# Side-chain replacements in a minibinder against NifQ

The target is the nitrogen fixation protein NifQ.

Target sequence: MPNVHHIGVLTVAVPTVDAARQTGIAVDHCDDCQTLYFSRPCQMGLKLFDDYVLFRFFSRALEEIEMGIATATEATGLSLRELRDTTRSFPARLIRAFALQEASDCVPDAEEQLLRDMLLAHVRPGDPEGVRFAKIIARRSMREDHLWRDLGLHDKAELRRLLFAHFPALAAGNTSNMRWKKYFYRKICEAEGFFLCSAPSCKECGDFNECFLPEESGSLSGAAEFVGREILKT

Starting binder sequence: MDLSLEELLEIARSGKVFSREEYKEAVRSIEELLASGDVSEEDRKQLRALLRFFLRMVIVYRAFKPTPSQLREEIEYGRRLMGIER

Modelled complex:
């Protein structure tokens, strides 16, 4: 048997995705499988993992677009140009689902812009995928749910992998395994020089209860949520 | 709810603690005022200082679970940076 024939048979057997020849994709047969889906990205190569994350995230964004909750630029944090570039290779029916004709570019608000700038400053050099993920993560962090869930990811481990892949120095600094959104806001706070971030009082206090409990006993009235309305009326 | 520059100044001067949602509303109001285009350069400068002040509180709430005492300390620090009396 010629080596060419043997190699050709092996390479033709199961092309699961265009990036399948990069190998290291754990491809599982899904229960619904007339199709093969990623069930575990843990052994994927970096580029294939990025594509997996984009598919998960775009599925999440498409749900919001279909429901009329957000336009494509609102759901993703990407410009129309970036969306056209990123989706160029998608099937035409999927590109139509983004409804790009009905979207316009959005300016991030001040909170999102701070987070976006912090993430962009930590993107691995020469990493255009990391630049896109910085914008996506900043937009999705403005929501109230867990970040990994808002990104359409399976769990926190996938989010951790994404962050180490594109923001390695930033991700390595989360030595306390803090929730990722909270950690990002701590980094913004440190960079801006806010009082609480300048003091050794947060996690470095050593006692989590000391940071939460000793000053809560009756000192804060229920007025914190509505006192501003009283002032606004005078 | 849309807040005027005068109302925003009164909130900052009060030294009172508000919710994260109320601080976010203040930030949104400032962004709308800055975008309106009919704001004097003096008012624009004041609005940018207020934006930094309120945005600080929005960030601190998510960076920590701050106690009321910690929130008051952050407010006092922010007021000193703006030059607003207690």

All structures and binding outcomes here are computed predictions, not assay results.

## Design 1

When T67→E is applied to the starting binder, the first parent, predicted binding stays about the same. The loop threonine only grazes target F212, and glutamate finds no lasting partner, so little seems to be at stake. The starting binder remains the parent.

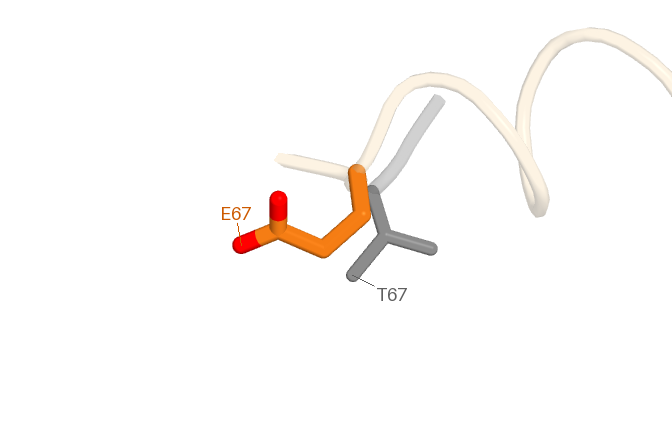
T67→E, with no target residue near enough to draw; close-ups show old side chains in gray, new ones in orange and target residues in blue. These views use one predicted model apiece and draw its polar contacts as dashes; a bond that most other predictions lack is treated as absent in the text.

## Design 2

Judged against the parent, F18→M confers no clear change in predicted binding. The loop phenylalanine rests against target G228, while methionine makes no consistent contact, suggesting that this contact is dispensable. The parent stays.

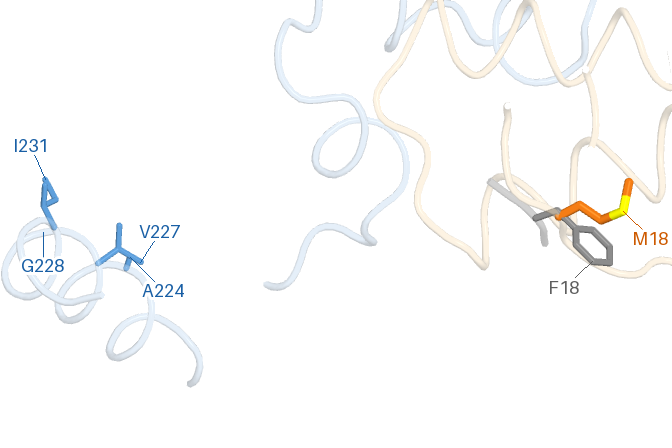
F18→M beside target A224, V227, G228 and I231.

## Design 3

All told, the S14→W variant is predicted to bind more weakly and is dropped. Neither side chain engages the target from this helix 1 position, so direct contacts do not explain the result. The bulky ring may act indirectly: the binder repositions, with its I11 leaving target L232 and its I59 leaving target I188.

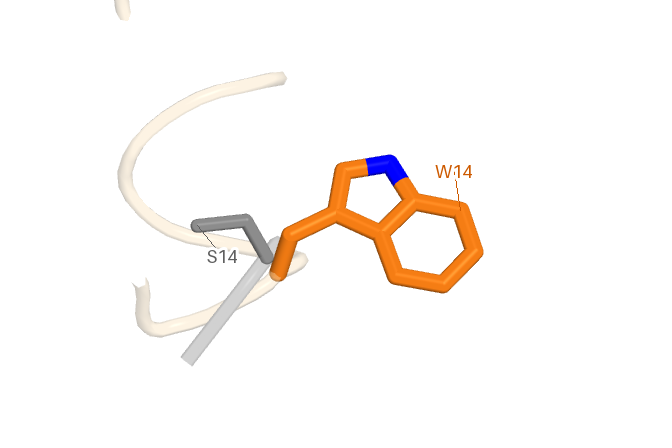
S14→W, with no target residue in drawing range.

## Design 4

When R56→W is applied, modelled binding weakens. Tryptophan, like arginine, lies against target F194 from helix 3, but binder R20 loses its salt bridge to target E111, I59 parts from target I188, and R62 loses its hydrogen bond to the target R143 backbone. The rigid ring may unsettle the interface, despite a new salt bridge from binder K24 to target E111. The parent stays.

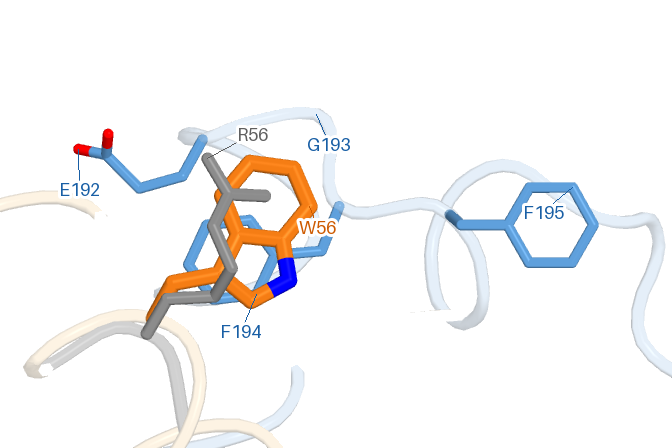
R56→W beside target E192, G193, F194 and F195.

## Design 5

Judged against the parent, F64→Y/E73→R/R79→A confers improved predicted binding. At the end of helix 3, tyrosine keeps phenylalanine's contacts with target R186, C189 and L196, though not C197. In helix 4, position 73 gives up target F195 and only brushes A199 and P200, while position 79 stays uninvolved.

The binder resettles, forming salt bridges from its K24 to target E111 and from its R52 to target E192. These may account for the gain, but no single replacement can be credited. This design becomes the parent.

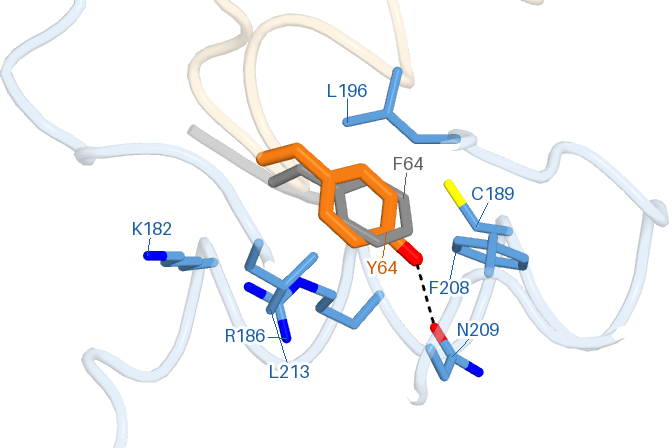
F64→Y among target residues including R186, C189 and L196.

## Design 6

All told, the F18→Q/R56→Y/R62→T variant is predicted to bind far more weakly and is dropped. Binder R62, in helix 3, forms salt bridges with target E111 and E144 and hydrogen bonds with Y185 and the backbone of S141, M142 and R143. Short, neutral threonine keeps only nonpolar contact with Y185. This is the likeliest cause, although Y56 also gives up a hydrogen bond to the target G193 backbone and Q18 leaves target G228.

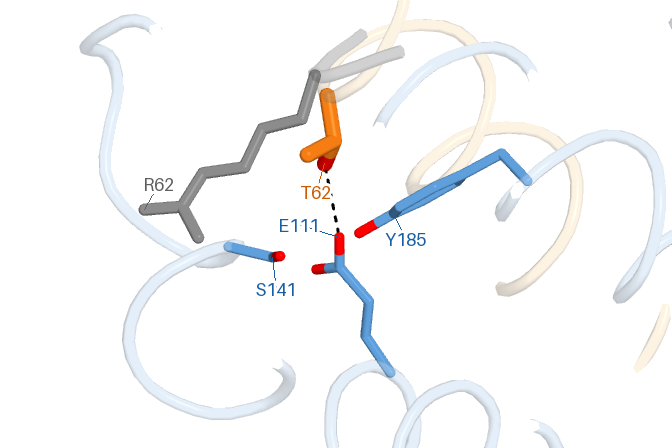
R62→T with target E111, S141 and Y185.

## Design 7

When V17→W is applied, expected binding persists essentially unchanged. Neither side chain holds onto the target from this loop, so the extra hydrophobic surface apparently goes unused. The parent stays.

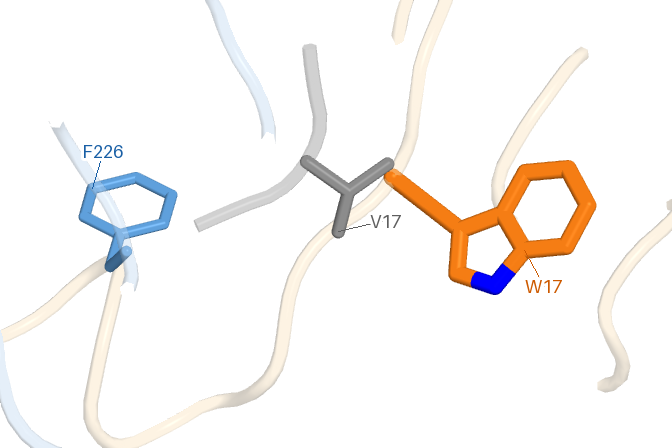
V17→W near target F226.

## Design 8

Judged against the parent, R20→N/V27→G/V58→Y confers greatly diminished predicted binding and is discarded. In helix 2, asparagine cannot supply R20's salt bridge to target E111, and glycine loses a faint touch on target A110 and may loosen the helix. Y58, in helix 3, still lies against target E111, but binder I59 leaves target L114 and R62 loses its bond to the target S141 backbone. Any of these replacements could contribute.

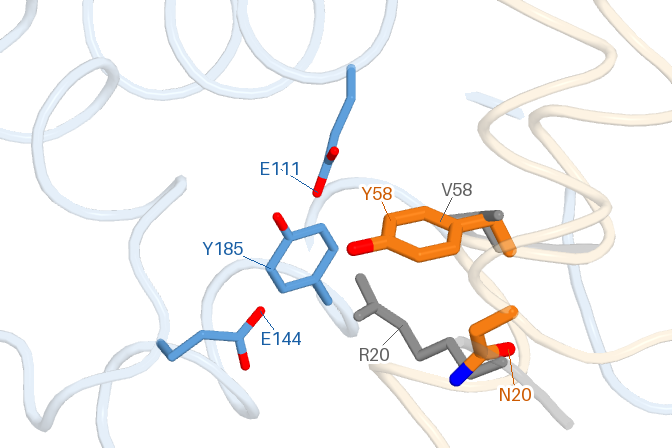
R20→N/V58→Y with target E111, E144 and Y185.

## Design 9

All told, the L3→F variant is predicted to bind about as well as the parent, which stays. Leucine, in the opening loop, touches target L232 and phenylalanine does not, so this contact appears to matter little.

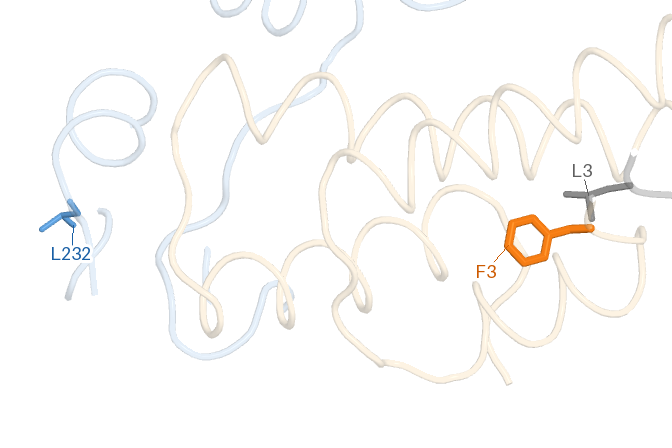
L3→F near target L232.

## Design 10

When Q46→K is applied, modelled binding hardly changes. This helix 3 position makes no sustained contact with either side chain, leaving the added charge without a target partner. The parent stays.

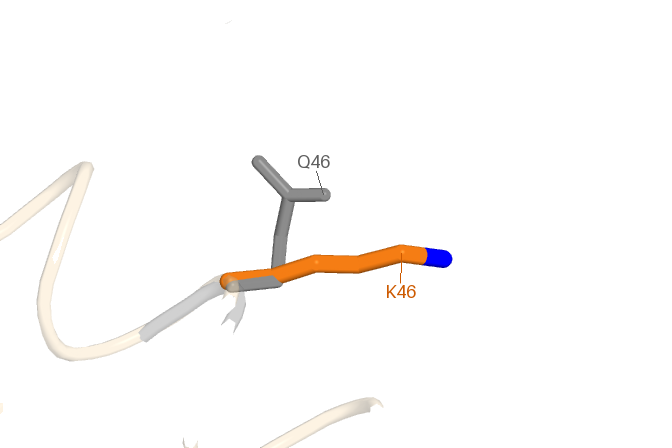
Q46→K, with no target residue close enough to show.

## Design 11

Judged against the parent, V58→Y alone confers diminished predicted binding and is dropped. Tyrosine keeps valine's contact with target E111 and adds a hydrogen bond to it. However, the binder moves, its R20 loses the salt bridge to that glutamate, and its R52 loses a hydrogen bond to the target E192 backbone. A large ring probably crowds this site, costing more than the new bond returns.

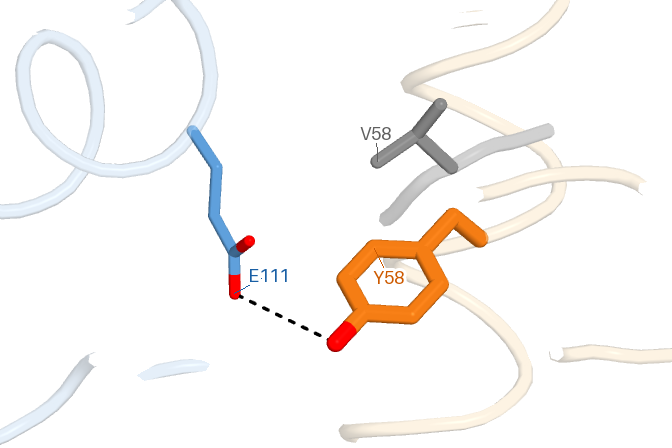
V58→Y beside target E111.

## Design 12

All told, the F18→Y variant is predicted to bind much like the parent, which stays. Tyrosine loses the contact with target G228, as methionine does, reinforcing the inference that this loop contributes little.

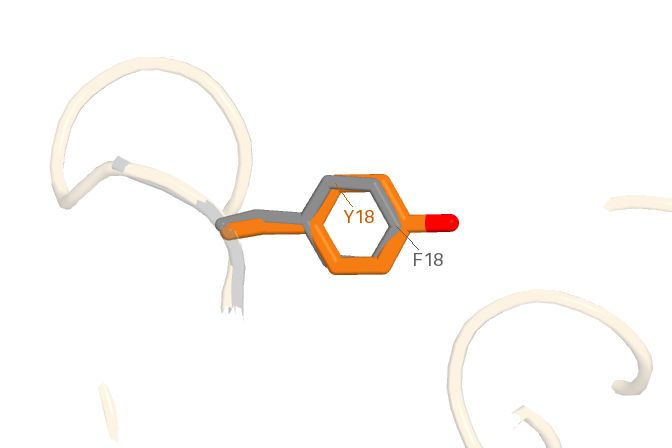
F18→Y, with no target residue within drawing distance.

## Design 13

When I11→L/V58→H/Q70→M is applied, predicted binding weakens. L11, in helix 1, lets go of target I231 and L232, while M70, in helix 4, keeps target L196 and adds F208. H58 hydrogen-bonds to target E111, but binder K24 loses its salt bridge there. The resemblance to Y58 suggests crowding again, though histidine is not tested alone. The parent stays.

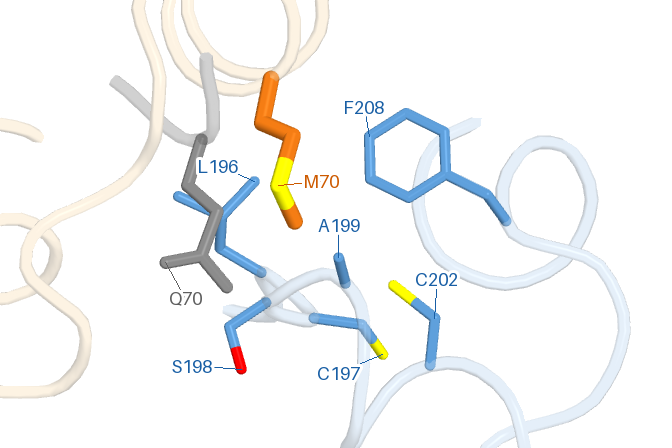
Q70→M among target residues including L196, C197 and F208.

## Design 14

Judged against the parent, E31→K/A63→V/K65→E confers much weaker predicted binding and is discarded. In helix 2, lysine loses E31's contacts with target D109 and A110, including a hydrogen bond to the A110 backbone. In helix 3, valine reaches target C189 but loses A63's backbone hydrogen bond to target R186, perhaps because branching fits poorly there.

The loop's E65 removes a likely repulsion from target R179 without gaining a partner. Binder R52 also loses target E192 and F194, so the cause cannot be pinned on one position.

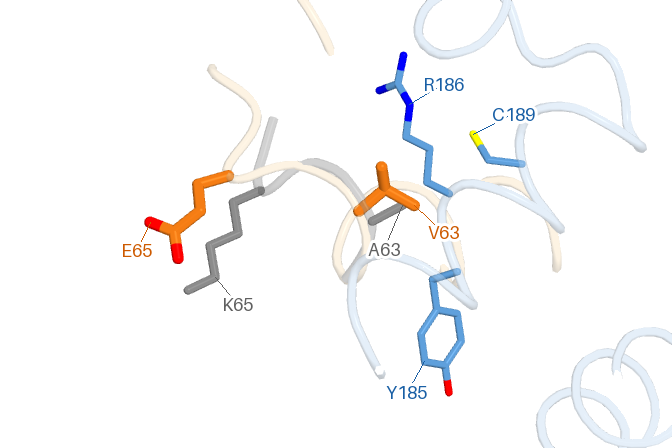
A63→V/K65→E with target Y185, R186 and C189.

## Design 15

All told, the R52→Y/L55→E/R56→A variant is predicted to bind far more weakly and is dropped. All of these sit in helix 3. Y52 keeps target F194 but forfeits the salt bridge to E192, and A56 loses the hydrogen bond to the target G193 backbone. E55 puts a negative charge against target A110 and L114, where leucine offered a nonpolar surface. Lost charge pairing and an ill-placed carboxylate are both plausible causes.

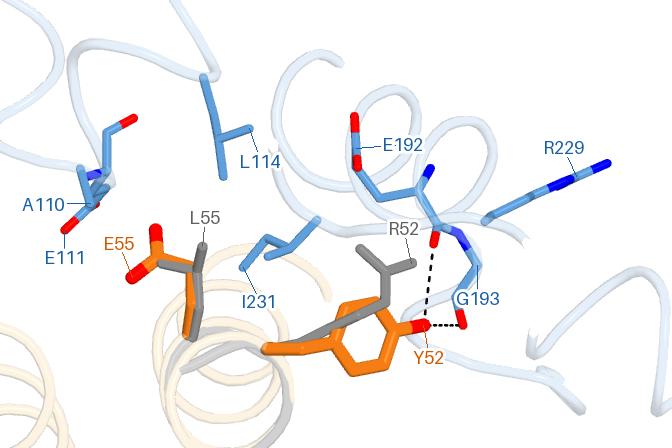
R52→Y/L55→E with target residues including A110, E111, L114 and E192.

## Design 16

When V60→I is applied, modelled binding strengthens. Valine, in helix 3, only skims target F194 and L196, whereas the longer isoleucine settles against L196, probably filling the space better. As the binder adjusts, its Y77 also meets target L196 and its E74 engages target C197, while its P66 and Q70 leave L196. This design becomes the parent.

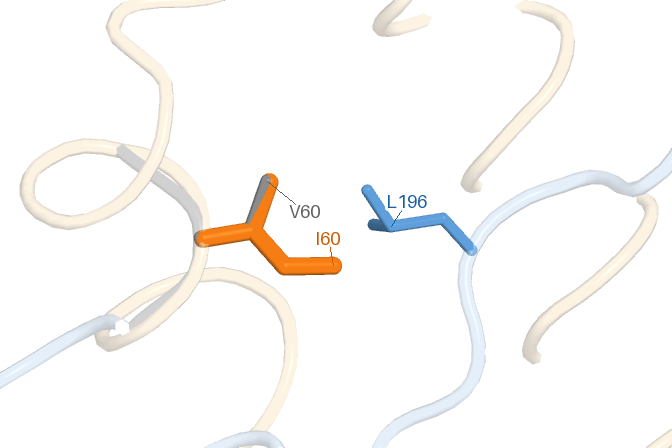
V60→I beside target L196.

## Design 17

Judged against the parent, K24→L/R62→K/Y64→Q confers greatly diminished predicted binding and is discarded. L24, in helix 2, cannot form a salt bridge with target E111. K62 keeps its own bridge to E111 but loses target E144 and the hydrogen bonds to S141, R143 and Y185. Q64 only grazes target R186 and L196, which tyrosine covered. The effects are not separable, but the contacts suggest that lysine's charge cannot substitute for arginine's broad hydrogen-bonding group.

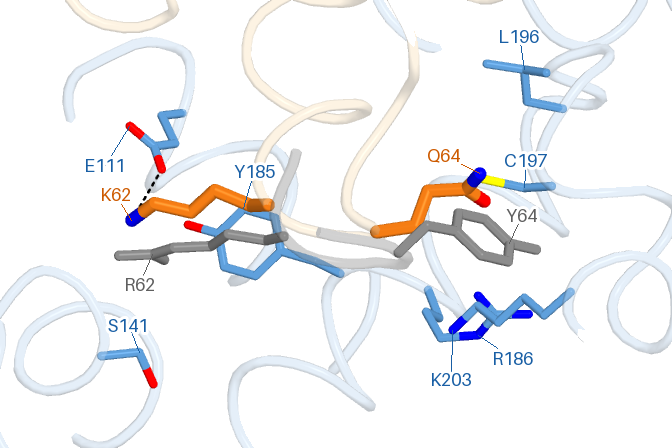
R62→K/Y64→Q with target residues including E111, S141, Y185, R186 and L196.

## The best design

Design 16 is the best overall, carrying V60→I/F64→Y/E73→R/R79→A. It is predicted to bind far better than the starting binder, with a confidently modelled interface.

Final sequence: MDLSLEELLEIARSGKVFSREEYKEAVRSIEELLASGDVSEEDRKQLRALLRFFLRMVIIYRAYKPTPSQLRREIEYGARLMGIER

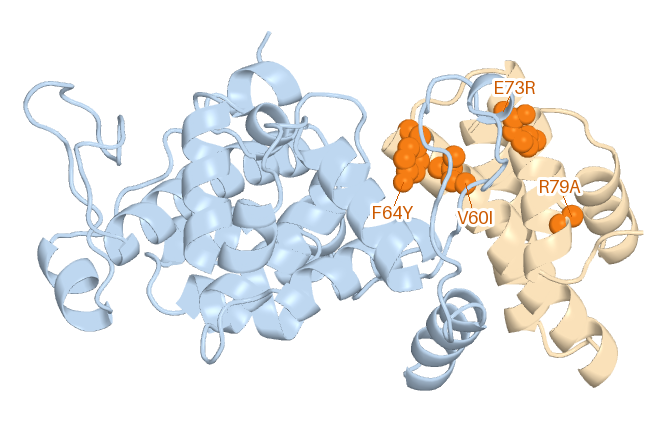
The whole final complex, with the target in pale blue, the binder in pale orange and side chains that differ from the start as orange spheres.

## What NifQ wants from a binder

The predictions favor an interface carried by binder helix 3. Its nonpolar core uses L55 against target A110 and L114, I59 against target L114, Y185, I188 and F194, and isoleucine at 60 against target L196. A small residue at 63 and an aromatic at 64 appear suited to the surface around target R186.

Around this core, the predictions favor positive side chains facing the target's glutamates: R20 and K24 toward E111, R52 toward E192, and R62 toward E111, E144 and the neighboring backbone. Binder E31 adds a hydrogen bond to target A110, and E74 and Y77 meet target L196 and C197. Support for these positions comes from modelled contacts and combined replacements, so their individual worth is uncertain.

The clearest things to avoid are tryptophan at binder positions 14 and 56 and tyrosine at 58, where compact valine fares better. Removing R62 or charging position 55 also looks risky. The single replacements tried at 3, 17, 18, 46 and 67 leave predicted binding about the same.